Q: The target is a DUF6894 domain-containing protein from Methylobacterium: MSCYYFHFQVGSRLIRDTRGVELAEPGEIINCSEHIAVLLRRRACREPEWKEAIIHVEDKERRFSLFLPIARFAGAIPRLQA

The starting antibody Fv, with heavy (HC) and light (LC) chains each numbered sequentially, is: VH: QVQLVQSGSEVKKPGASVKVSCKASGYTFTNYIISWVRQAPGQGLEWMGWIQIFIDFTKYGNNLQGRVTVTTDTSTATAYMEVRSLTSDDTAVYYCARSNLFSVEPPMHVWGQGTLVTVSS VL: DVVMTQSPLSLPVTLGQPASISCRSSQSYDDDSFLSYLNWFQQRPGQSPRRLIYKVSNRSSGVPDRFSGSGSGTTFTLKISRVEAEDVGIYYCMQSRFPRYTFGQGTKVEIK

Structure prediction before any mutation:
Amino acid sequence: MSCYYFHFQVGSRLIRDTRGVELAEPGEIINCSEHIAVLLRRRACREPEWKEAIIHVEDKERRFSLFLPIARFAGAIPRLQA
Amino acid sequence: QVQLVQSGSEVKKPGASVKVSCKASGYTFTNYIISWVRQAPGQGLEWMGWIQIFIDFTKYGNNLQGRVTVTTDTSTATAYMEVRSLTSDDTAVYYCARSNLFSVEPPMHVWGQGTLVTVSS
Amino acid sequence: DVVMTQSPLSLPVTLGQPASISCRSSQSYDDDSFLSYLNWFQQRPGQSPRRLIYKVSNRSSGVPDRFSGSGSGTTFTLKISRVEAEDVGIYYCMQSRFPRYTFGQGTKVEIK
């Protein structure tokens, strides 16, 4: 189990995740991100600046870093492998 | 150790395109983040863009978007960078550099040897 | 984009003496500047760049302990405790917190 943070970059703003999510496997990062991207795309319908939002995923120690555009998520994204 | 081997130097005329290859020798190419950096003679480093291969996500430098395309071929573990509509201002050494997402490598951990592209009329 | 500004741009140094290079970012993105994605690279004459420091203060494998990094807020520093002849080259800071990575202008270190 590791704690991962899902921050949002929206325009010039960084919205920090201060809570984090405990995940057992790296593949769960993508699944969690897809769920968040769906929610953010719904928000982008009302707030156009969110259309280009990026989810920045990092672990607690800030050794892992992944940038995920909310517009790119479809159900066919390959799973991460350890 | 993983090496990055780039294609050889090229001489181009203005208006042409150039495509530089960057071949990785490694097991897990799809986990790489490949960055492209260029350096004009006597100048500093300019970040051109990167690709997060796993999700096919590219991002480009602000002054280069529209002329630069980064692609990959996972079957040969090779990244490509193409610059279109070349001018003499594009004369530079072009580097690829990578990190491995799951080995927790910092950005641009491993660098290629560089490819000199000369644009002259 | 985050602008990285280095000072000085040229740094003549005496062998065996300390050297210090400053890098300032146009933005601060967290209260914990020591965990930011601030990197330092060294480019020796005629060679590809190599990474010296990541995450503000972590030395890359094979980097001598005379190199150290520090920083807080928007200001970051690379120090060489005792300059050696092999340290000649150009040093760059780079931020990798946001997707368009950005380099500083470079600091040329040379022996006077």

A: All structures and binding changes here are computational predictions, not observations.

Q: LC Tyr29 only grazes target Leu14. What does LC Tyr29Met do?

A: The variant is predicted to bind much more weakly than the start, with no reliable pose. So slight a contact doesn't explain this; the tyrosine may help shape CDR-L1.

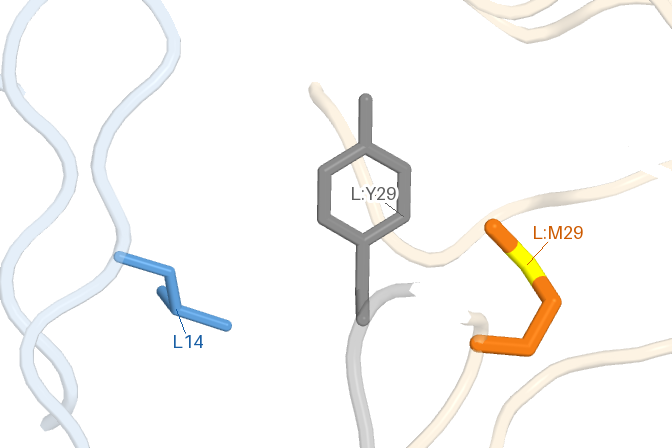
LC Tyr29Met near target Leu14, with the old side chain gray, the new one orange and target residues blue. Only one of the repeated predictions is pictured each time, with dashes for its possible hydrogen bonds; only those that persist from model to model count as bonds in the text.

Q: HC Asp56 forms a salt bridge and a backbone hydrogen bond with target Arg72. What about HC Asp56Ser?

A: This change is predicted to strengthen binding, giving a new lead. Ser56 has no lasting contact, and LC Lys55 stops packing against target Arg62. However, HC Asn31 and Phe102 now reach target Gln81, and HC Phe57 meets target Ile54. An exposed salt bridge may be worth less than this adjusted fit.

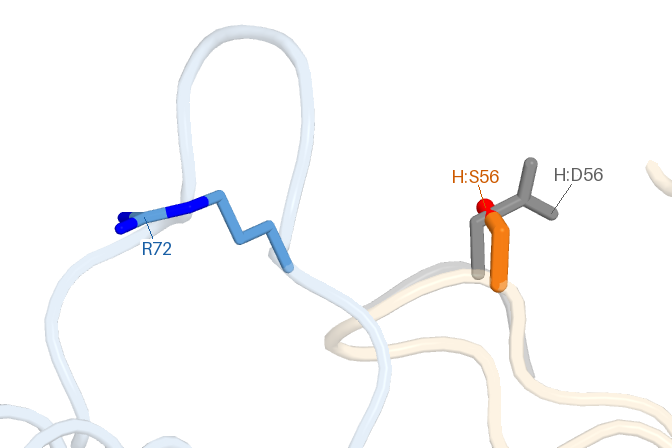
HC Asp56Ser beside target Arg72.

Q: What about HC Leu101Val and Ser103Leu with LC Arg97Tyr and Phe98Ile? The old HC pair hydrogen-bonds to the target backbone at Ser65 and Arg63, with Leu101 also against Leu66. The LC pair touches target Gln9 and Leu14, and Arg97 makes a salt bridge to target Glu58.

A: Predicted binding is about the same, so the current lead stays. Tyr97 rests against target Leu14 and His56, while the other new residues make only glancing contact. The ring's packing may offset the lost polar bonds.

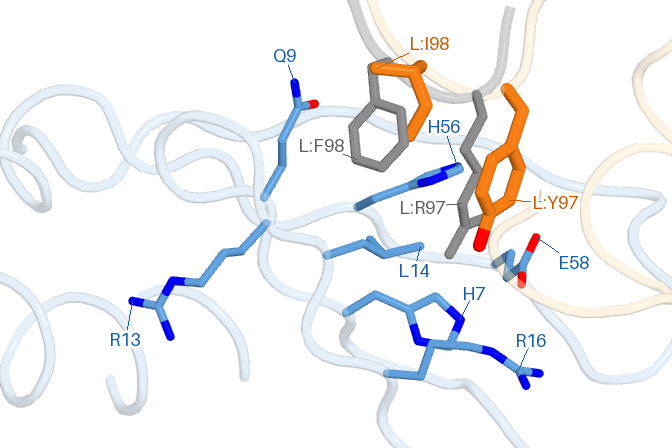
LC Arg97Tyr and Phe98Ile near target Gln9, Leu14, His56 and Glu58.

Q: HC Ile55 contacts target Leu68 and Phe73, HC Phe102 contacts target Phe64, Gln81 and Ala82, and LC Ser36 hydrogen-bonds to target Arg62. What follows from HC Ile55Val, HC Phe102Lys and LC Ser36Gly?

A: Together they are predicted to weaken binding, and are dropped. Val55 keeps only Leu68, Lys102 finds no stable partner, and Gly36 loses the hydrogen bond. Reduced hydrophobic packing is a plausible cause, though no change is isolated.

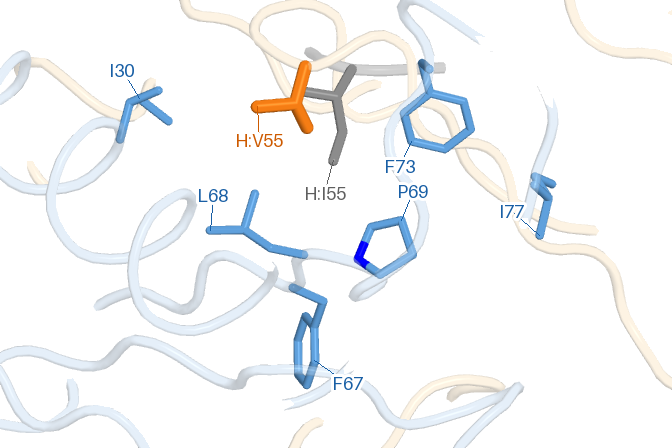
HC Ile55Val near target Leu68 and Phe73.

Q: How do HC Asn31Ile, LC Tyr29Trp and LC Tyr101Glu fare? Asn31 and Tyr29 hydrogen-bond to the target backbone at Gln81 and Ser12, respectively. Tyr29 also touches target Leu14, and Tyr101 brushes target Phe67.

A: The variant is predicted to bind far more weakly and is set aside. No dependable pose emerges. Losing side-chain hydrogen bonds or placing a charge near Phe67 could each contribute.

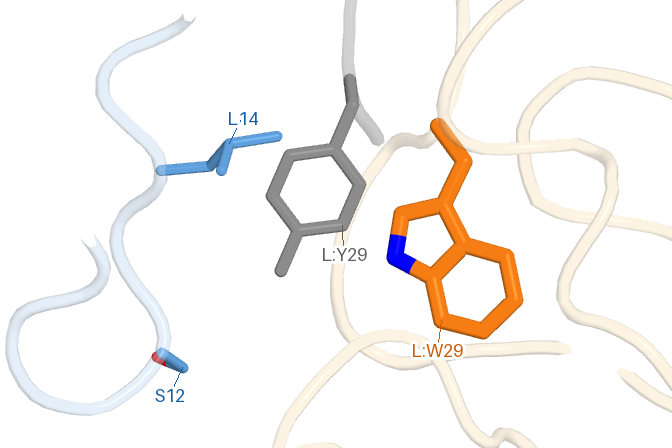
LC Tyr29Trp near target Ser12 and Leu14, with the variant laid onto the earlier design's pose.

Q: What about HC Asn31Ala, HC Phe54Leu and LC Phe98Leu? Asn31 bonds to target Gln81, Phe54 lies against target Ile30 and the loop from Ile77 to Leu80, and Phe98 covers target Gln9 and Leu14.

A: Binding is predicted to weaken, so the current lead stands. The pose shifts, Ala31 loses its bond, Leu54 retains only Ile30 and Leu80, and Leu98 skims Gln9. Leucine may be too small to span the surface under HC Phe54.

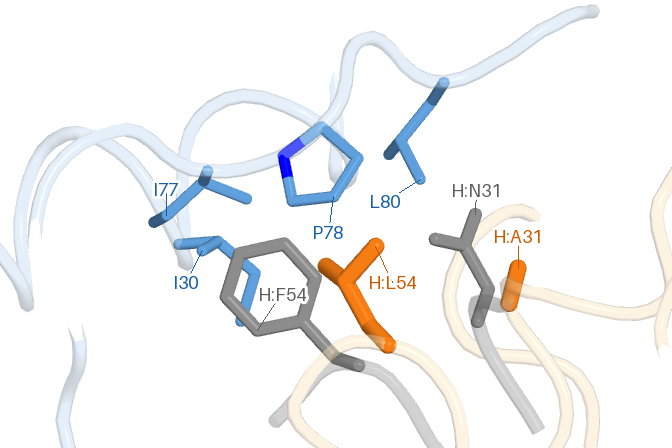
HC Phe54Leu and Asn31Ala near target Ile30, Ile77, Pro78 and Leu80, with the old binder laid onto the new pose.

Q: In CDR-H3, HC Val104 and Pro107 have no persistent target contact, while LC Asp31 forms a salt bridge with target Arg16. What do HC Val104Ile, HC Pro107Arg and LC Asp31Ser do?

A: This variant is predicted to bind more tightly and becomes the current lead. Ile104 packs against target Arg63 and Arg107 hydrogen-bonds to target Ser65, while Ser31 sits free. The longer CDR-H3 side chains plausibly gain more than the salt bridge supplied.

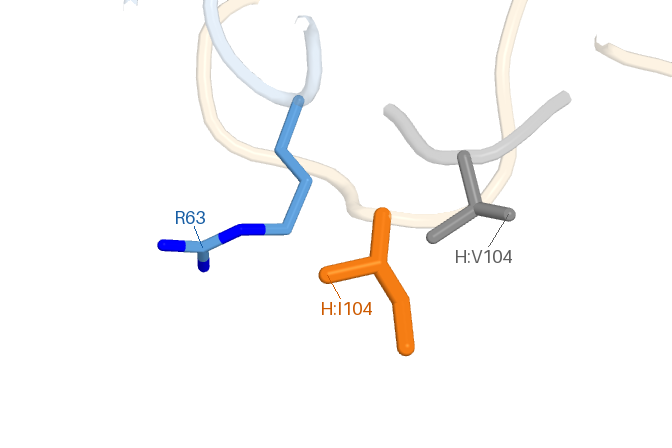
HC Val104Ile beside target Arg63.

Q: What happens with HC Ile55Ala, Leu101Ser and Phe102Met plus LC Phe98Ile? On the target, Ile55 touches Leu68, Arg72 and Ile77; Leu101 meets Ser65 and Leu66; Phe102 contacts Pro26, Phe64 and Leu80 through Ala82; and Phe98 touches Gln9.

A: The set is predicted to weaken binding greatly and is discarded. The model cannot place the antibody with confidence, probably because so much hydrophobic bulk disappears at once.

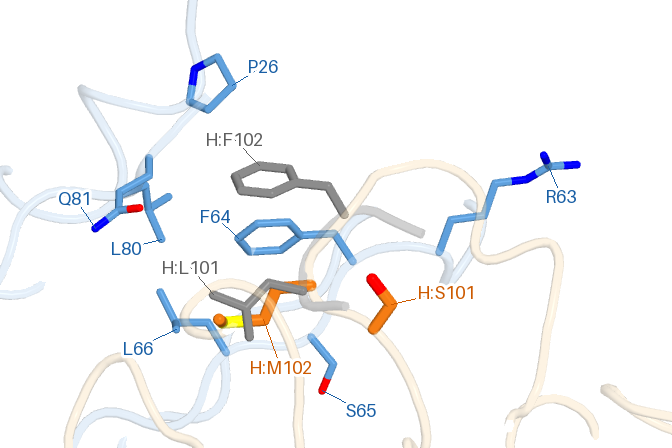
HC Phe102Met and Leu101Ser near target Pro26, Phe64, Ser65, Leu66 and Leu80.

Q: HC Ile104 rests on target Arg63, LC Ser33 grazes target Leu14, and LC Phe98 touches target Gln9. What about HC Ile104Leu, LC Ser33Phe and LC Phe98Lys?

A: The variant is predicted to bind much more weakly, without a trustworthy pose, and is dropped. Phe33 might crowd the interface, or Lys98 might bring charge to a spot suited to nonpolar packing.

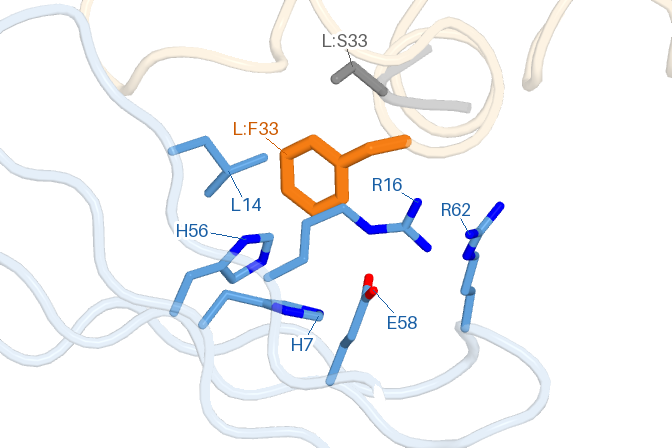
LC Ser33Phe near target Leu14, Arg16 and Arg62.

Q: Neither HC Pro106 nor LC Arg100 holds a steady target contact. What do HC Pro106Ser and LC Arg100Pro do?

A: The pair is predicted to strengthen binding and is carried forward. Neither new residue engages the target, and HC Ile55 loses a backbone hydrogen bond to target Arg72, so contacts don't explain the gain. Proline restricts backbone angles, so the CDR3 loops may adopt more suitable shapes.

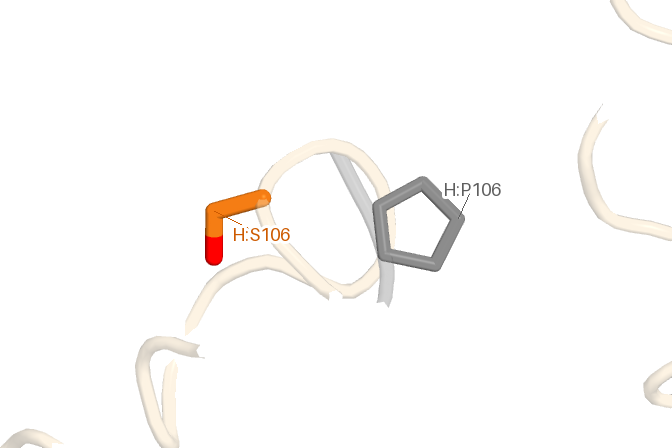
HC Pro106Ser, with the old binder laid onto the new pose and no target residue close enough to draw.

Q: HC Ile55 lies against target Leu68, Arg72 and Ile77. HC Ile104 contacts target Arg62 and Arg63, pairing backbones with the latter. How do HC Ile55Pro and Ile104Val fare?

A: They are predicted to weaken binding sharply and are not kept. No convincing pose is found. Earlier leads tolerate Val104, so distortion of CDR-H2 by proline is the likelier cause.

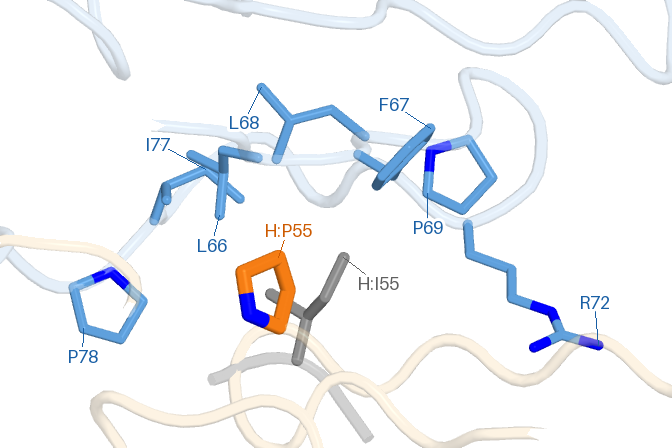
HC Ile55Pro near target Leu68, Arg72 and Ile77.

Q: What about HC Phe54Tyr and Phe57Thr with LC Leu35Glu and Pro99Gln? On the target, Phe54 covers Ile30, Leu66 and Ile77 through Leu80; Phe57 covers Ile54, Phe67 and Pro69; and Pro99 touches Phe67. Leu35 has no regular partner.

A: This variant is predicted to bind far more weakly, leaving the current lead in place. Tyr54 hydrogen-bonds to the target backbone at Pro78 and Leu80, Thr57 to target Arg72, and Gln99 to target Gln9, while Glu35 grazes target Arg62. But Tyr54 loses Leu66 and Ile77, and Thr57 loses Ile54 and Phe67, although Gln99 touches both. The polar bonds apparently don't repay the lost aromatic packing.

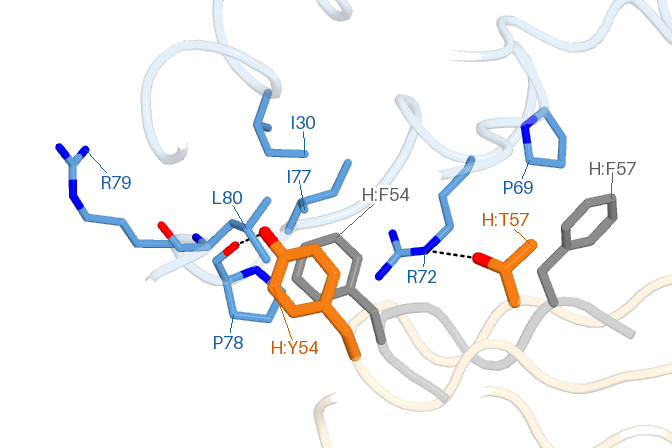
HC Phe54Tyr and Phe57Thr near target Pro69, Arg72, Pro78 and Leu80.

Q: LC Pro99 touches target Phe67, while LC Tyr29 and Tyr101 now lack stable contacts. What do LC Tyr29Phe, Pro99Ile and Tyr101Phe do?

A: Binding is predicted to weaken greatly, so they are dropped. Phe29 meets target Leu14, Phe101 meets target Phe67, and Ile99 packs against target Ile54 and Phe67 with a backbone hydrogen bond to target Gln9. Meanwhile, HC Asn31, Phe54 and Ile55 each lose contact with part of the target. The cause is unclear, though the tyrosine hydroxyls may support the antibody's own structure.

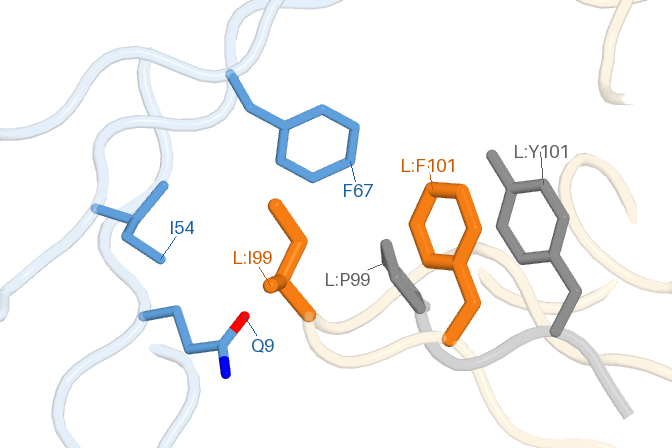
LC Pro99Ile and Tyr101Phe near target Gln9, Ile54 and Phe67.

Q: What about HC Ile55Trp with LC Arg97Leu, Phe98Leu and Pro99Ile? On the target, Ile55 touches Leu68, Arg72 and Ile77; Arg97 bonds to His56 and Glu58; Phe98 covers Gln9 and Leu14; and Pro99 touches Phe67.

A: The variant is predicted to bind more tightly and takes over as the current lead. The pose shifts, and Trp55 spreads across target Ile30, Leu66, Leu68, Phe73 and Pro78. Leu97 and Leu98 share target Leu14, Ile99 reaches target Gln9, Ile54 and Phe67, and HC Lys59 gains a salt bridge to target Glu52. The large indole plausibly fills a hydrophobic patch. Leu98 and Ile99 also appear in weaker variants, so their value may depend on context.

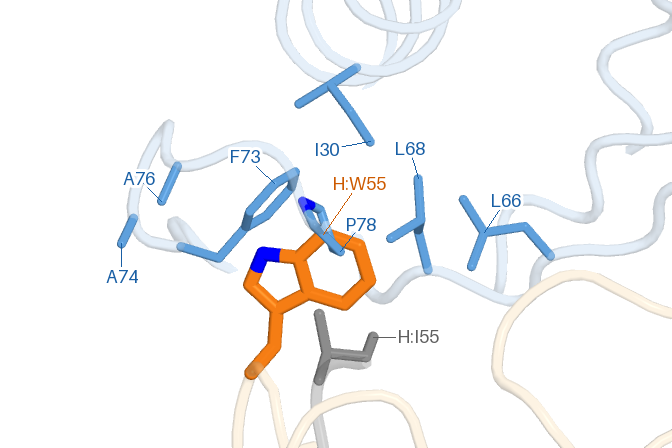
HC Ile55Trp among target Ile30, Leu66, Leu68, Phe73 and Pro78.

Q: HC Phe102 contacts target Phe64, Leu66 and Pro78 through Leu80. Its backbone and HC Arg107 both hydrogen-bond to target Ser65. What do HC Phe102Trp and Arg107Asn do?

A: Predicted binding is essentially unchanged, and the current lead remains. Trp102 keeps Phe64, Leu80 and the backbone pairing, trading its other contacts for target Gln81 and a hydrogen bond to Leu80's backbone. Asn107 loses Ser65. Gains and losses may cancel.

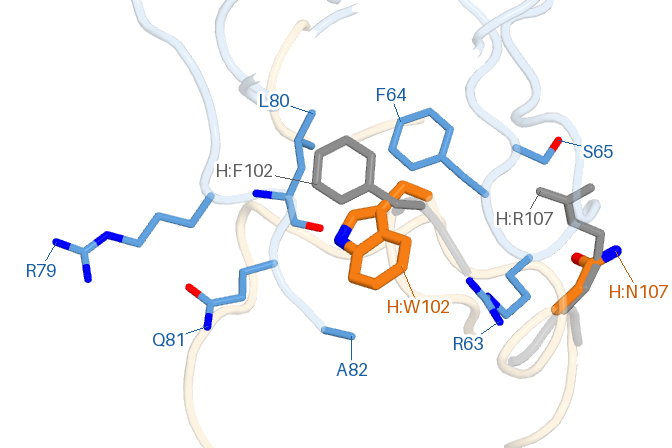
HC Phe102Trp and Arg107Asn near target Phe64, Ser65, Leu80 and Gln81.

Q: LC Lys55, in CDR-L2, hydrogen-bonds to the backbone of target Arg62. What about LC Lys55Glu?

A: The change is predicted to weaken binding and is not kept. Glu55 only brushes Arg62, and HC Trp55 loses target Phe73. Despite the arginine's positive charge, the useful partner is probably its backbone carbonyl, to which glutamate cannot donate a hydrogen bond.

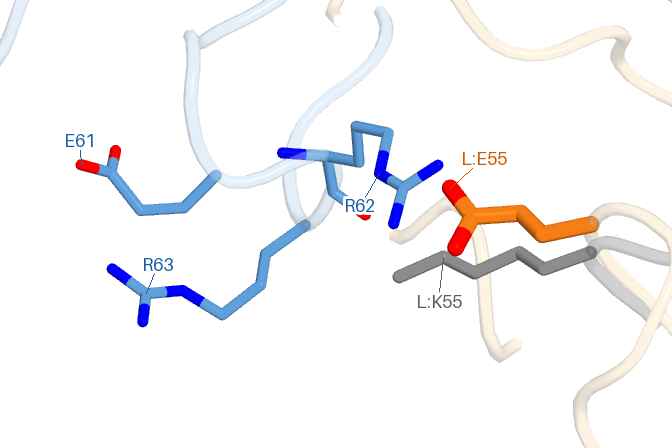
LC Lys55Glu near target Glu61, Arg62 and Arg63.

Q: Which design is best overall?

A: The current lead, which is predicted to bind much more tightly than the start. It carries HC Ile55Trp, Asp56Ser, Val104Ile, Pro106Ser and Pro107Arg, plus LC Asp31Ser, Arg97Leu, Phe98Leu, Pro99Ile and Arg100Pro.

Its sequence is: VH: QVQLVQSGSEVKKPGASVKVSCKASGYTFTNYIISWVRQAPGQGLEWMGWIQIFWSFTKYGNNLQGRVTVTTDTSTATAYMEVRSLTSDDTAVYYCARSNLFSIESRMHVWGQGTLVTVSS VL: DVVMTQSPLSLPVTLGQPASISCRSSQSYDSDSFLSYLNWFQQRPGQSPRRLIYKVSNRSSGVPDRFSGSGSGTTFTLKISRVEAEDVGIYYCMQSLLIPYTFGQGTKVEIK

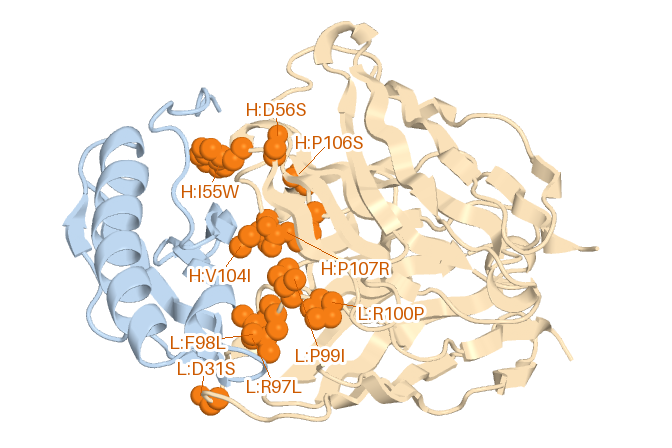
The final complex, with the target pale blue, the binder pale orange and side chains that differ from the start as orange spheres.

Q: What does this target want from a binder?

A: The predictions favor large hydrophobic side chains over the target's Phe64–Pro69 strand and the loop around Pro78. HC Trp50, Phe54, Trp55, Phe57, Leu101 and Phe102 supply them, with tryptophan apparently tolerated at 102. Aliphatic residues at LC 97–99 cover target Leu14, Ile54 and Phe67.

Favored designs also hydrogen-bond to the target backbone, through HC Gln52 at Phe67, HC Phe102 at Ser65, HC Ile104 at Arg63 and LC Lys55 at Arg62. The starting salt bridges from HC Asp56 and LC Arg97 appear dispensable.

The predictions argue against replacing LC Tyr29 or making LC 55 acidic. Less certainly, since those changes come in groups, they disfavor shrinking the heavy-chain hydrophobic residues or trading their packing for polar contacts.